User: The target is a helix-turn-helix protein from Bacteroides thetaiotaomicron.

Target sequence: MNDKDILVKIGTRIKELRIAKQMTQDNLAAKCNWDYQYVSRLESGNTNMTIKTIIKLCYALEVNLEDVFKNINI

Starting minibinder: MSALEEAIRKLRRLLREYGLLPEDPSEVEEDAIEAFERIFEKNGGKFDAKELISFFIKRARLRGVDLPVEEVFEIVKELLKEAR

Predicted starting complex, target first:
């Protein structure tokens, strides 16, 4: 699995979790102090992602780290 | 030597290599080892990739180390390669 595939899978999972929490992209961006376009890029796998970004997303979404990686196979 | 003992040796090397140990590794290293062992025991003597990814992210957060997510995946892949 290459780096782009990893980012796409994580982004898709973030979107699923956000929708499950009944949040808009604007709501999530506000909680993270980001703009909405950055959230859109994260969810589509079109931006690099670091540990700090993932931790901030988990905090804002009120989910566990394991929930983010549920569909990842390595 | 057991599979768990080999995995712990590799874990120590990887934590040191990526700057995930404090200057006094005995205190924090012991907590990290115990958490790592719980993952192994919880999964019937095997390691779950998702739990290991979470483990390394939590250790990196504790040390104030920020890594690209793909590097965390490579670390976990290396651990699983020989430790199972």
């Amino acid at each position: 699995m290459n780096d782009k595939d990893i980012l796409v899978k994580i982004g898709t999972r973030i979107k699923e979790l956000r929708i499950a929490k009944q949040m808009t992209q604007d709501n999530l961006a506000a909680k993270c102090n980001w703009d909405y376009q950055y959230v859109s890029r994260l969810e589509s796998g079109n931006t690099n992602m670091t540990i700090k970004t993932i931790i901030k997303l988990c905090y804002a979404l009120e989910v566990n780290l394991e929930d983010v990686f549920k569909n990842i196979n390595i | 030597m057991s599979a768990l003992e080999e995995a712990i040796r590799k874990l120590r090397r990887l934590l040191r290599e990526y700057g995930l140990l404090p200057e006094d590794p005995s205190e924090v290293e012991e907590d990290a080892i115990e958490a790592f062992e719980r993952i192994f025991e919880k999964n019937g003597g095997k390691f779950d990739a998702k739990e290991l990814i979470s483990f390394f992210i939590k250790r990196a957060r504790l040390r104030g180390v920020d890594l690209p997510v793909e590097e965390v995946f490579e670390i976990v892949k290396e651990l699983l390669k020989e430790a199972r």

All structures and effects discussed here are computed predictions, untested by experiment.

Is editing the binder with K58R and D66L expected to increase its affinity?

Advisor: No, a large decrease is expected, so the starting design remains the incumbent. Binder K58 forms a salt bridge with target E66, while the loop's D66 hydrogen-bonds to target T50 and the backbone of I51 and K52. The mutant cannot be placed reliably. Arginine keeps the charge, but leucine's side chain cannot hydrogen-bond, making D66L the likelier cause.

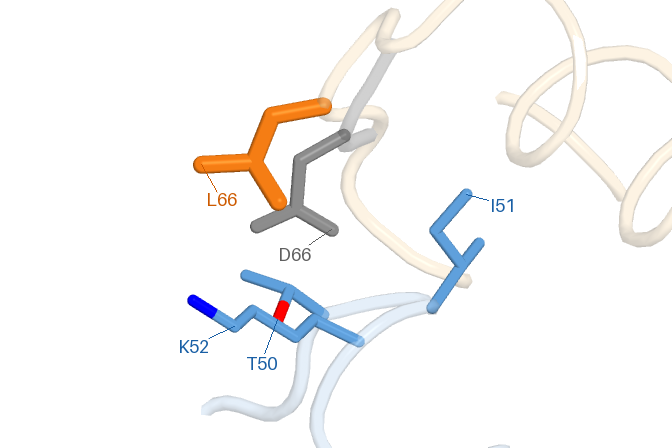
D66L beside target T50, I51 and K52, with the old side chain gray, the new one orange and target residues blue. In every panel, a dashed line is a polar contact in that particular model; only those that persist from model to model count as bonds in the text.

User: Do E70I and V72T do anything to binding?

Advisor: Not really; they are predicted to be neutral, and neither is kept. In helix 4, I70 removes a like-charge pairing with target D3 and reaches target I6, L7 and N48. However, the more polar T72 nearly loses target I51, and binder K58's salt bridge disappears. Gains and losses may cancel.

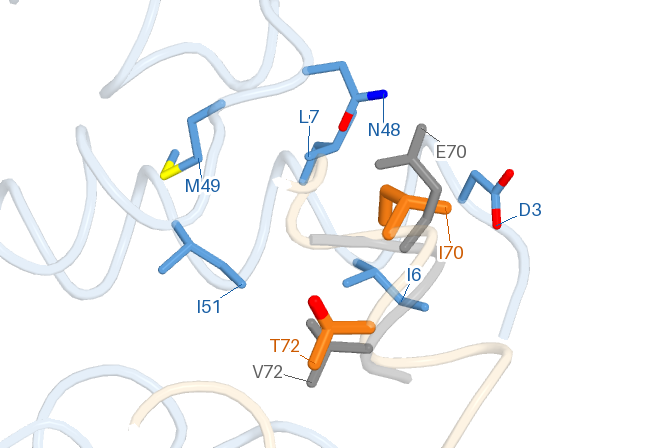
E70I and V72T beside target D3, I6, L7, N48, M49 and I51.

User: Is binding preserved with L67V and V69S?

Advisor: No, predicted binding falls sharply. In the incumbent, L67 and V69 pair their backbones with target I51 and M49 respectively, and V69 nestles among target I10, M49, I54 and F69. No dependable bound structure emerges for the mutant, plausibly because small, polar serine suits that greasy patch poorly.

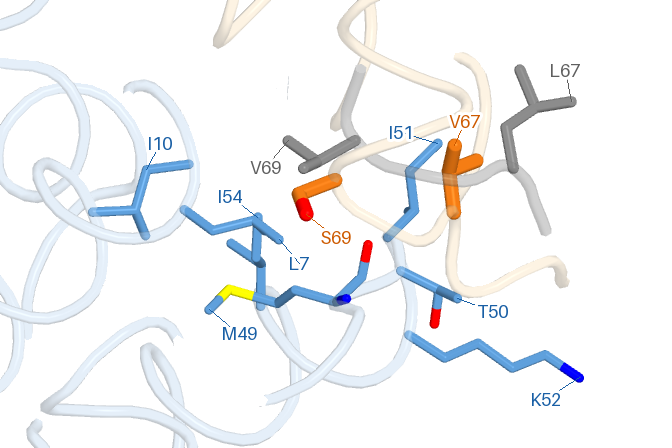
L67V and V69S overlaid on the incumbent's pose, near target I10, M49, I51 and I54.

User: Should I53G with L67V be avoided?

Advisor: Yes, modelled binding drops. V67 retains the packing and backbone bond with target I51, but G53 in helix 3 almost loses target F69. Glycine removes hydrophobic surface and tends to destabilize helices, so it is the stronger suspect.

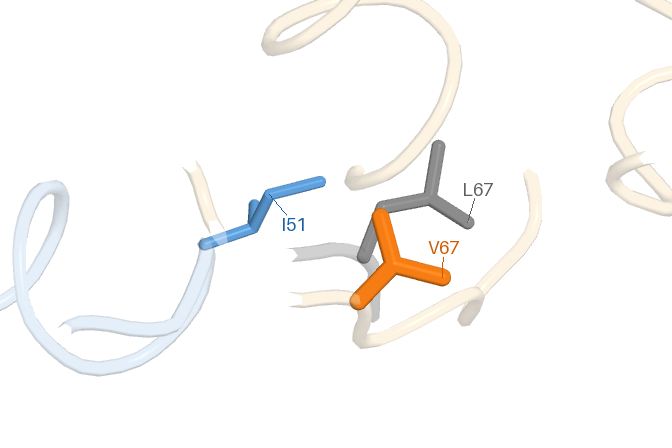
L67V beside target I51.

User: Are S54A and F73Y expected to increase affinity?

Advisor: Yes, an increase is expected, and this mutant becomes the incumbent. In helix 3, A54 gives up a hydrogen bond to target E66 but rests against both E66 and L65. In helix 4, Y73 trades target I10 for M1 while retaining I6, F69, I72 and I74. Alanine's helix preference and added nonpolar contact may help, though neither edit is isolated.

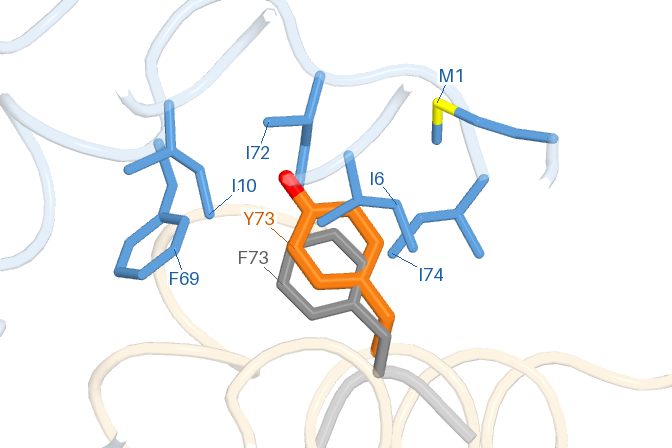
F73Y among target M1, I6, I10, F69, I72 and I74.

User: Do K58R and K77E affect binding at all?

Advisor: Not really; the prediction is about the same, so the incumbent stays. R58 preserves the contact with target L65 and the salt bridge to target E66. E77 lies against target I74 as lysine does, suggesting that this contact uses the side chain's carbon stem.

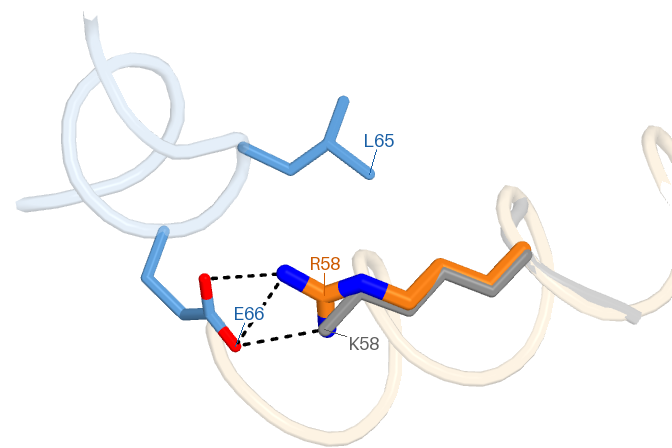
K58R beside target L65 and E66.

User: Is binding preserved with K58R and Y73F?

Advisor: Preserved and improved, by prediction, so both edits enter the incumbent alongside A54. R58 maintains the salt bridge to target E66, and F73 regains target I10 while keeping M1. Binder V69 also recovers target I54. A ring without a hydroxyl may suit this nonpolar patch better, although arginine could contribute too.

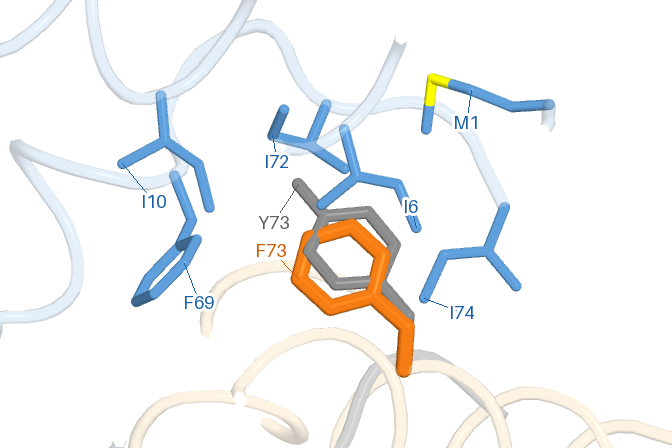
Y73F among target M1, I6, I10, F69, I72 and I74.

User: Should E70Q with K77E be avoided?

Advisor: Yes, predicted binding drops steeply. The incumbent's E70 sits by target D3 and its K77 against target I74, but the mutant has no trustworthy placement. Those contacts don't explain the loss: glutamine should ease repulsion from D3, and K77E also appears in a neutral mutant.

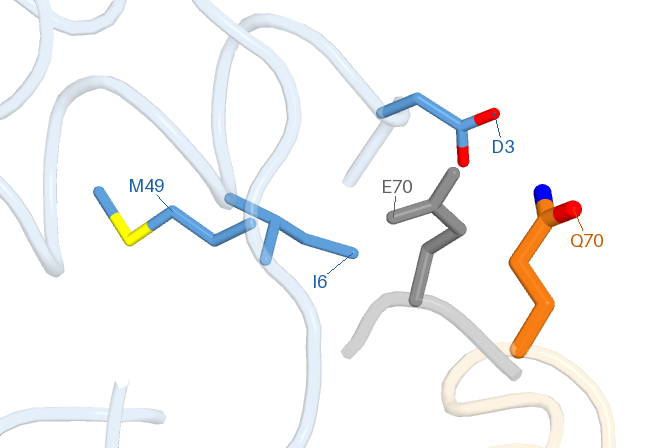
E70Q overlaid on the incumbent's pose, near target D3, I6 and M49.

User: Are V65I and K77E expected to raise affinity?

Advisor: No, a large decrease is expected. Loop position 65 still only grazes target I51, and E77 still meets target I74. Yet the binder shifts, separating its K50, R58 and V69 from target E66, L65 and I10 respectively. Either edit could be responsible.

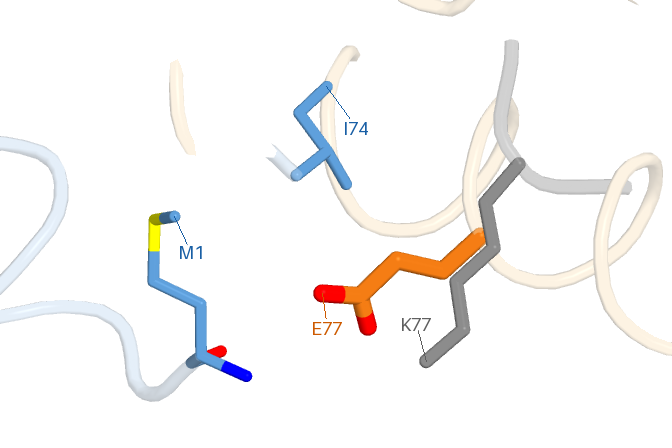
K77E near target M1 and I74.

User: Do E51Q and P68V do anything to binding?

Advisor: Yes, they are predicted to weaken it greatly. Before and after, binder position 51 in helix 3 merely brushes target E66, as loop position 68 does target M49 and T50. The losses lie elsewhere: binder D66's hydrogen bond to target T50, L67's packing against target I51, and R61's against target Y59. Proline may help hold the loop in shape.

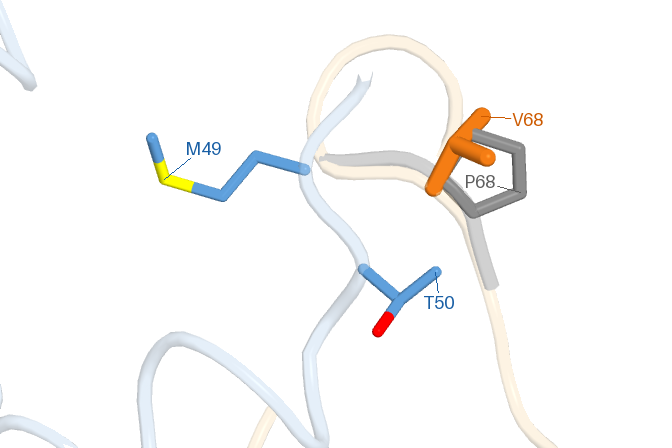
P68V beside target M49 and T50.

User: Is binding preserved in the E51H, V69F mutant?

Advisor: No, modelled binding is reduced. H51 now leans on target E66, and the binder's new phenylalanine adds target I6 to valine's contacts. Meanwhile, binder K50 loses target E66, and binder R61 loses its packing and hydrogen bond with target Y59. The local gains apparently fail to compensate.

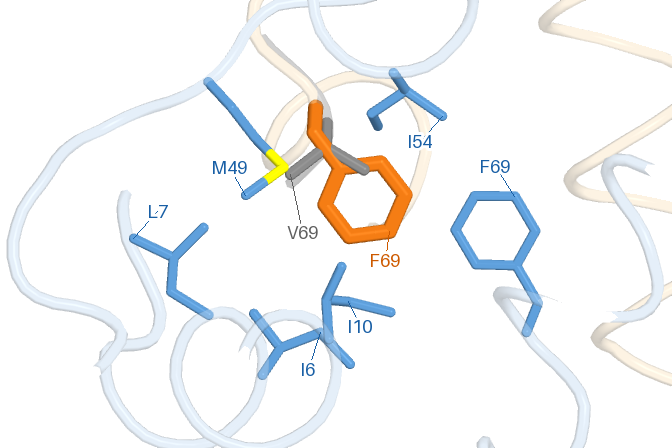
V69F among target I6, L7, I10, M49, I54 and F69.

User: Should R61F with F73L be avoided?

Advisor: Yes, binding is expected to drop. In helix 3, F61 keeps target I55 but loses Y59, to which it cannot offer arginine's hydrogen bond. L73 holds target I6 and I72 but lets go of M1, I10, F69 and I74, suggesting that leucine is too small to span this patch. Both edits plausibly cost something.

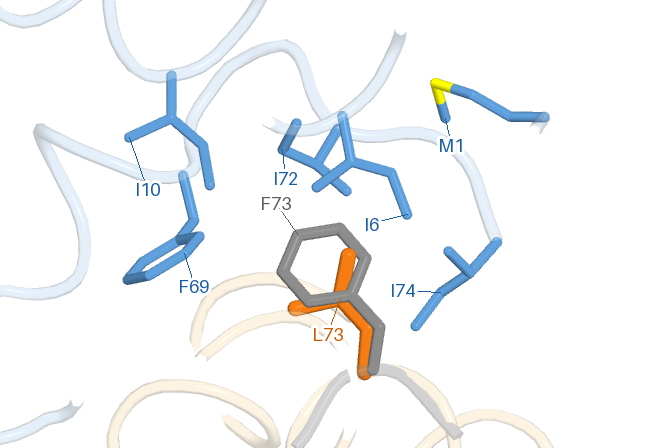
F73L among target M1, I6, I10, F69, I72 and I74.

User: Is higher affinity expected from E51F and P68G?

Advisor: No, lower affinity is expected. F51 gains packing against target E66, while G68, like proline, only skims target M49 and T50. Binder K50 and R61 disengage from target E66 and Y59. Glycine may loosen the loop, but the same losses accompany E51H, so replacing E51 could also matter.

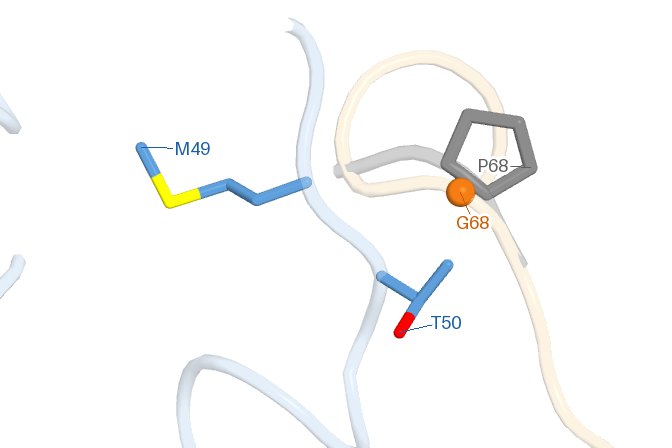
P68G beside target M49 and T50.

User: Do E51A and A60G change binding at all?

Advisor: Yes, they weaken predicted binding. These helix 3 positions hardly reach target E66 and I51 either way, so their direct contacts don't explain it. Binder K50 and R61 again lose target E66 and Y59, perhaps through an indirect effect on the helix.

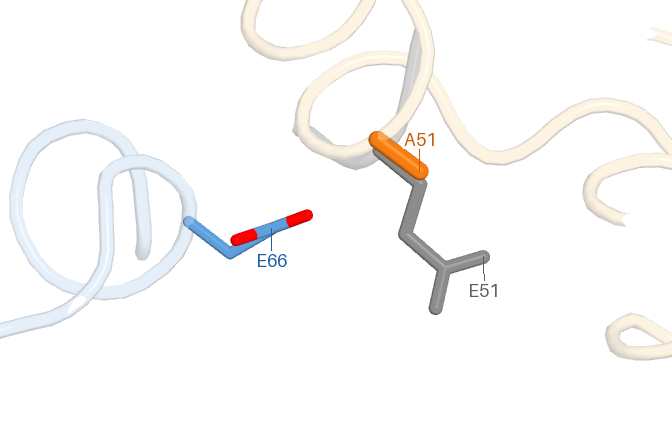
E51A near target E66.

User: Is binding preserved with E51R and V76L?

Advisor: No, computed binding is greatly reduced. R51 stays marginal to target E66, and L76 in helix 4 keeps target I74. Binder A60 gains target I51, but binder R61, D66 and V69 lose packing against target Y59, T50 and F69 respectively. The reversed charge or added bulk may disturb the overall fit.

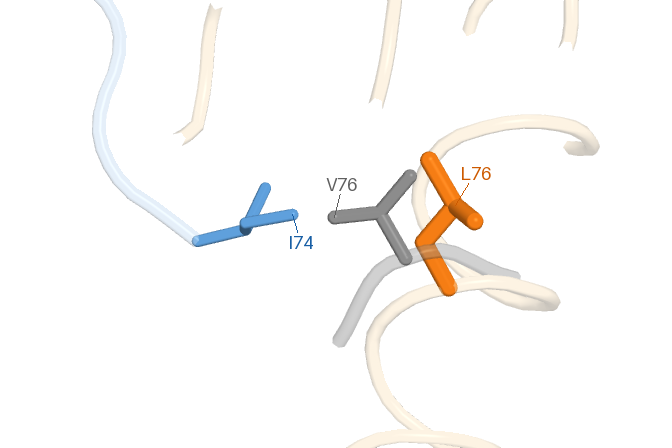
V76L beside target I74.

User: Should L67V with F73L be avoided?

Advisor: Yes, predicted binding declines. V67 keeps its backbone bond to target I51 but no longer packs against it, and binder R61 loses target Y59. L73 again reaches only target I6 and I72, supporting the inference that this patch prefers an aromatic ring.

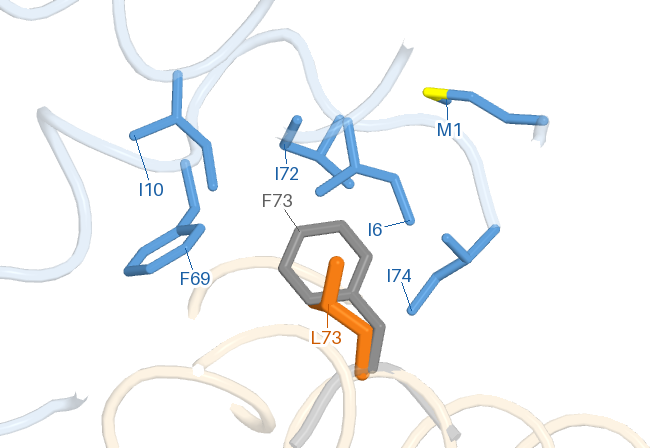
F73L with target M1, I6, I10, F69, I72 and I74.

User: Are A54V and V76A expected to increase affinity?

Advisor: No, a decrease is expected. V54 meets target L65 and E66 as alanine does, but neighbouring binder K50 loses target E66, and R58 loses target L65. A76 scarcely reaches target I74, and binder V69 loses target F69. Crowding at 54 and a gap at 76 are both plausible causes.

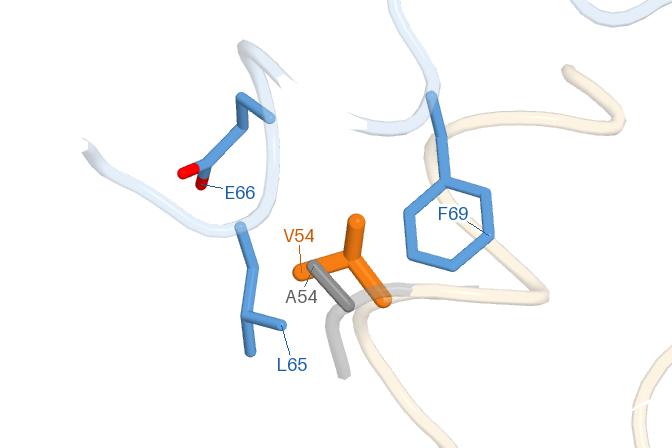
A54V near target L65, E66 and F69.

User: Which design is best overall, and what does this target want from a binder?

Advisor: The best is the incumbent carrying S54A and K58R, with F73 restored. It is predicted to bind far better than the starting design.

Final sequence: MSALEEAIRKLRRLLREYGLLPEDPSEVEEDAIEAFERIFEKNGGKFDAKELIAFFIRRARLRGVDLPVEEVFEIVKELLKEAR

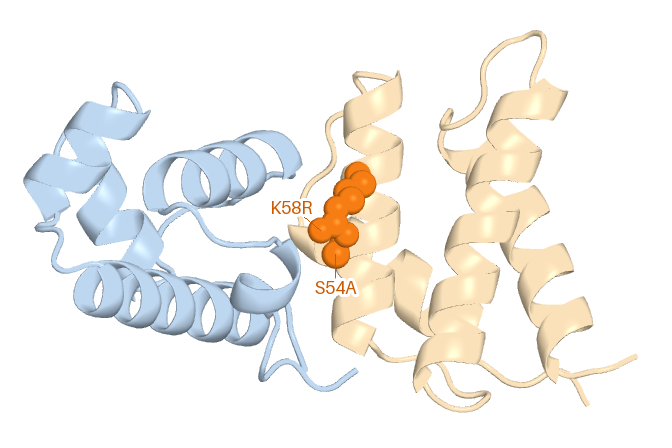
The final complex, with the target pale blue, the binder pale orange, and the S54A and K58R side chains as orange spheres.

The predictions favor a closely fitted hydrophobic core. On binder helix 3, I53 and I57 cover target F69, with I57 also reaching target I51, I55 and L65. On helix 4, they favor valine at 69, phenylalanine at 73 to span the nonpolar patch, and valines at 72 and 76 against target I51 and I74.

Between those helices, the favored loop has D66 to accept hydrogen bonds from target T50 and the adjoining backbone, L67 to pair with target I51, and proline at 68. Around the core, the preferred binder has a small alanine at 54, a positive side chain at 58 for target E66, and arginine at 61 for target Y59.

Because every mutant carries paired edits, single-position rules remain inferences. Still, the predictions argue against introducing glycine, shrinking core side chains, making 66 nonpolar, or adding bulk at 69 or 76. They also favor keeping binder E51: it hardly meets the target, yet every mutant replacing it is predicted to bind more weakly.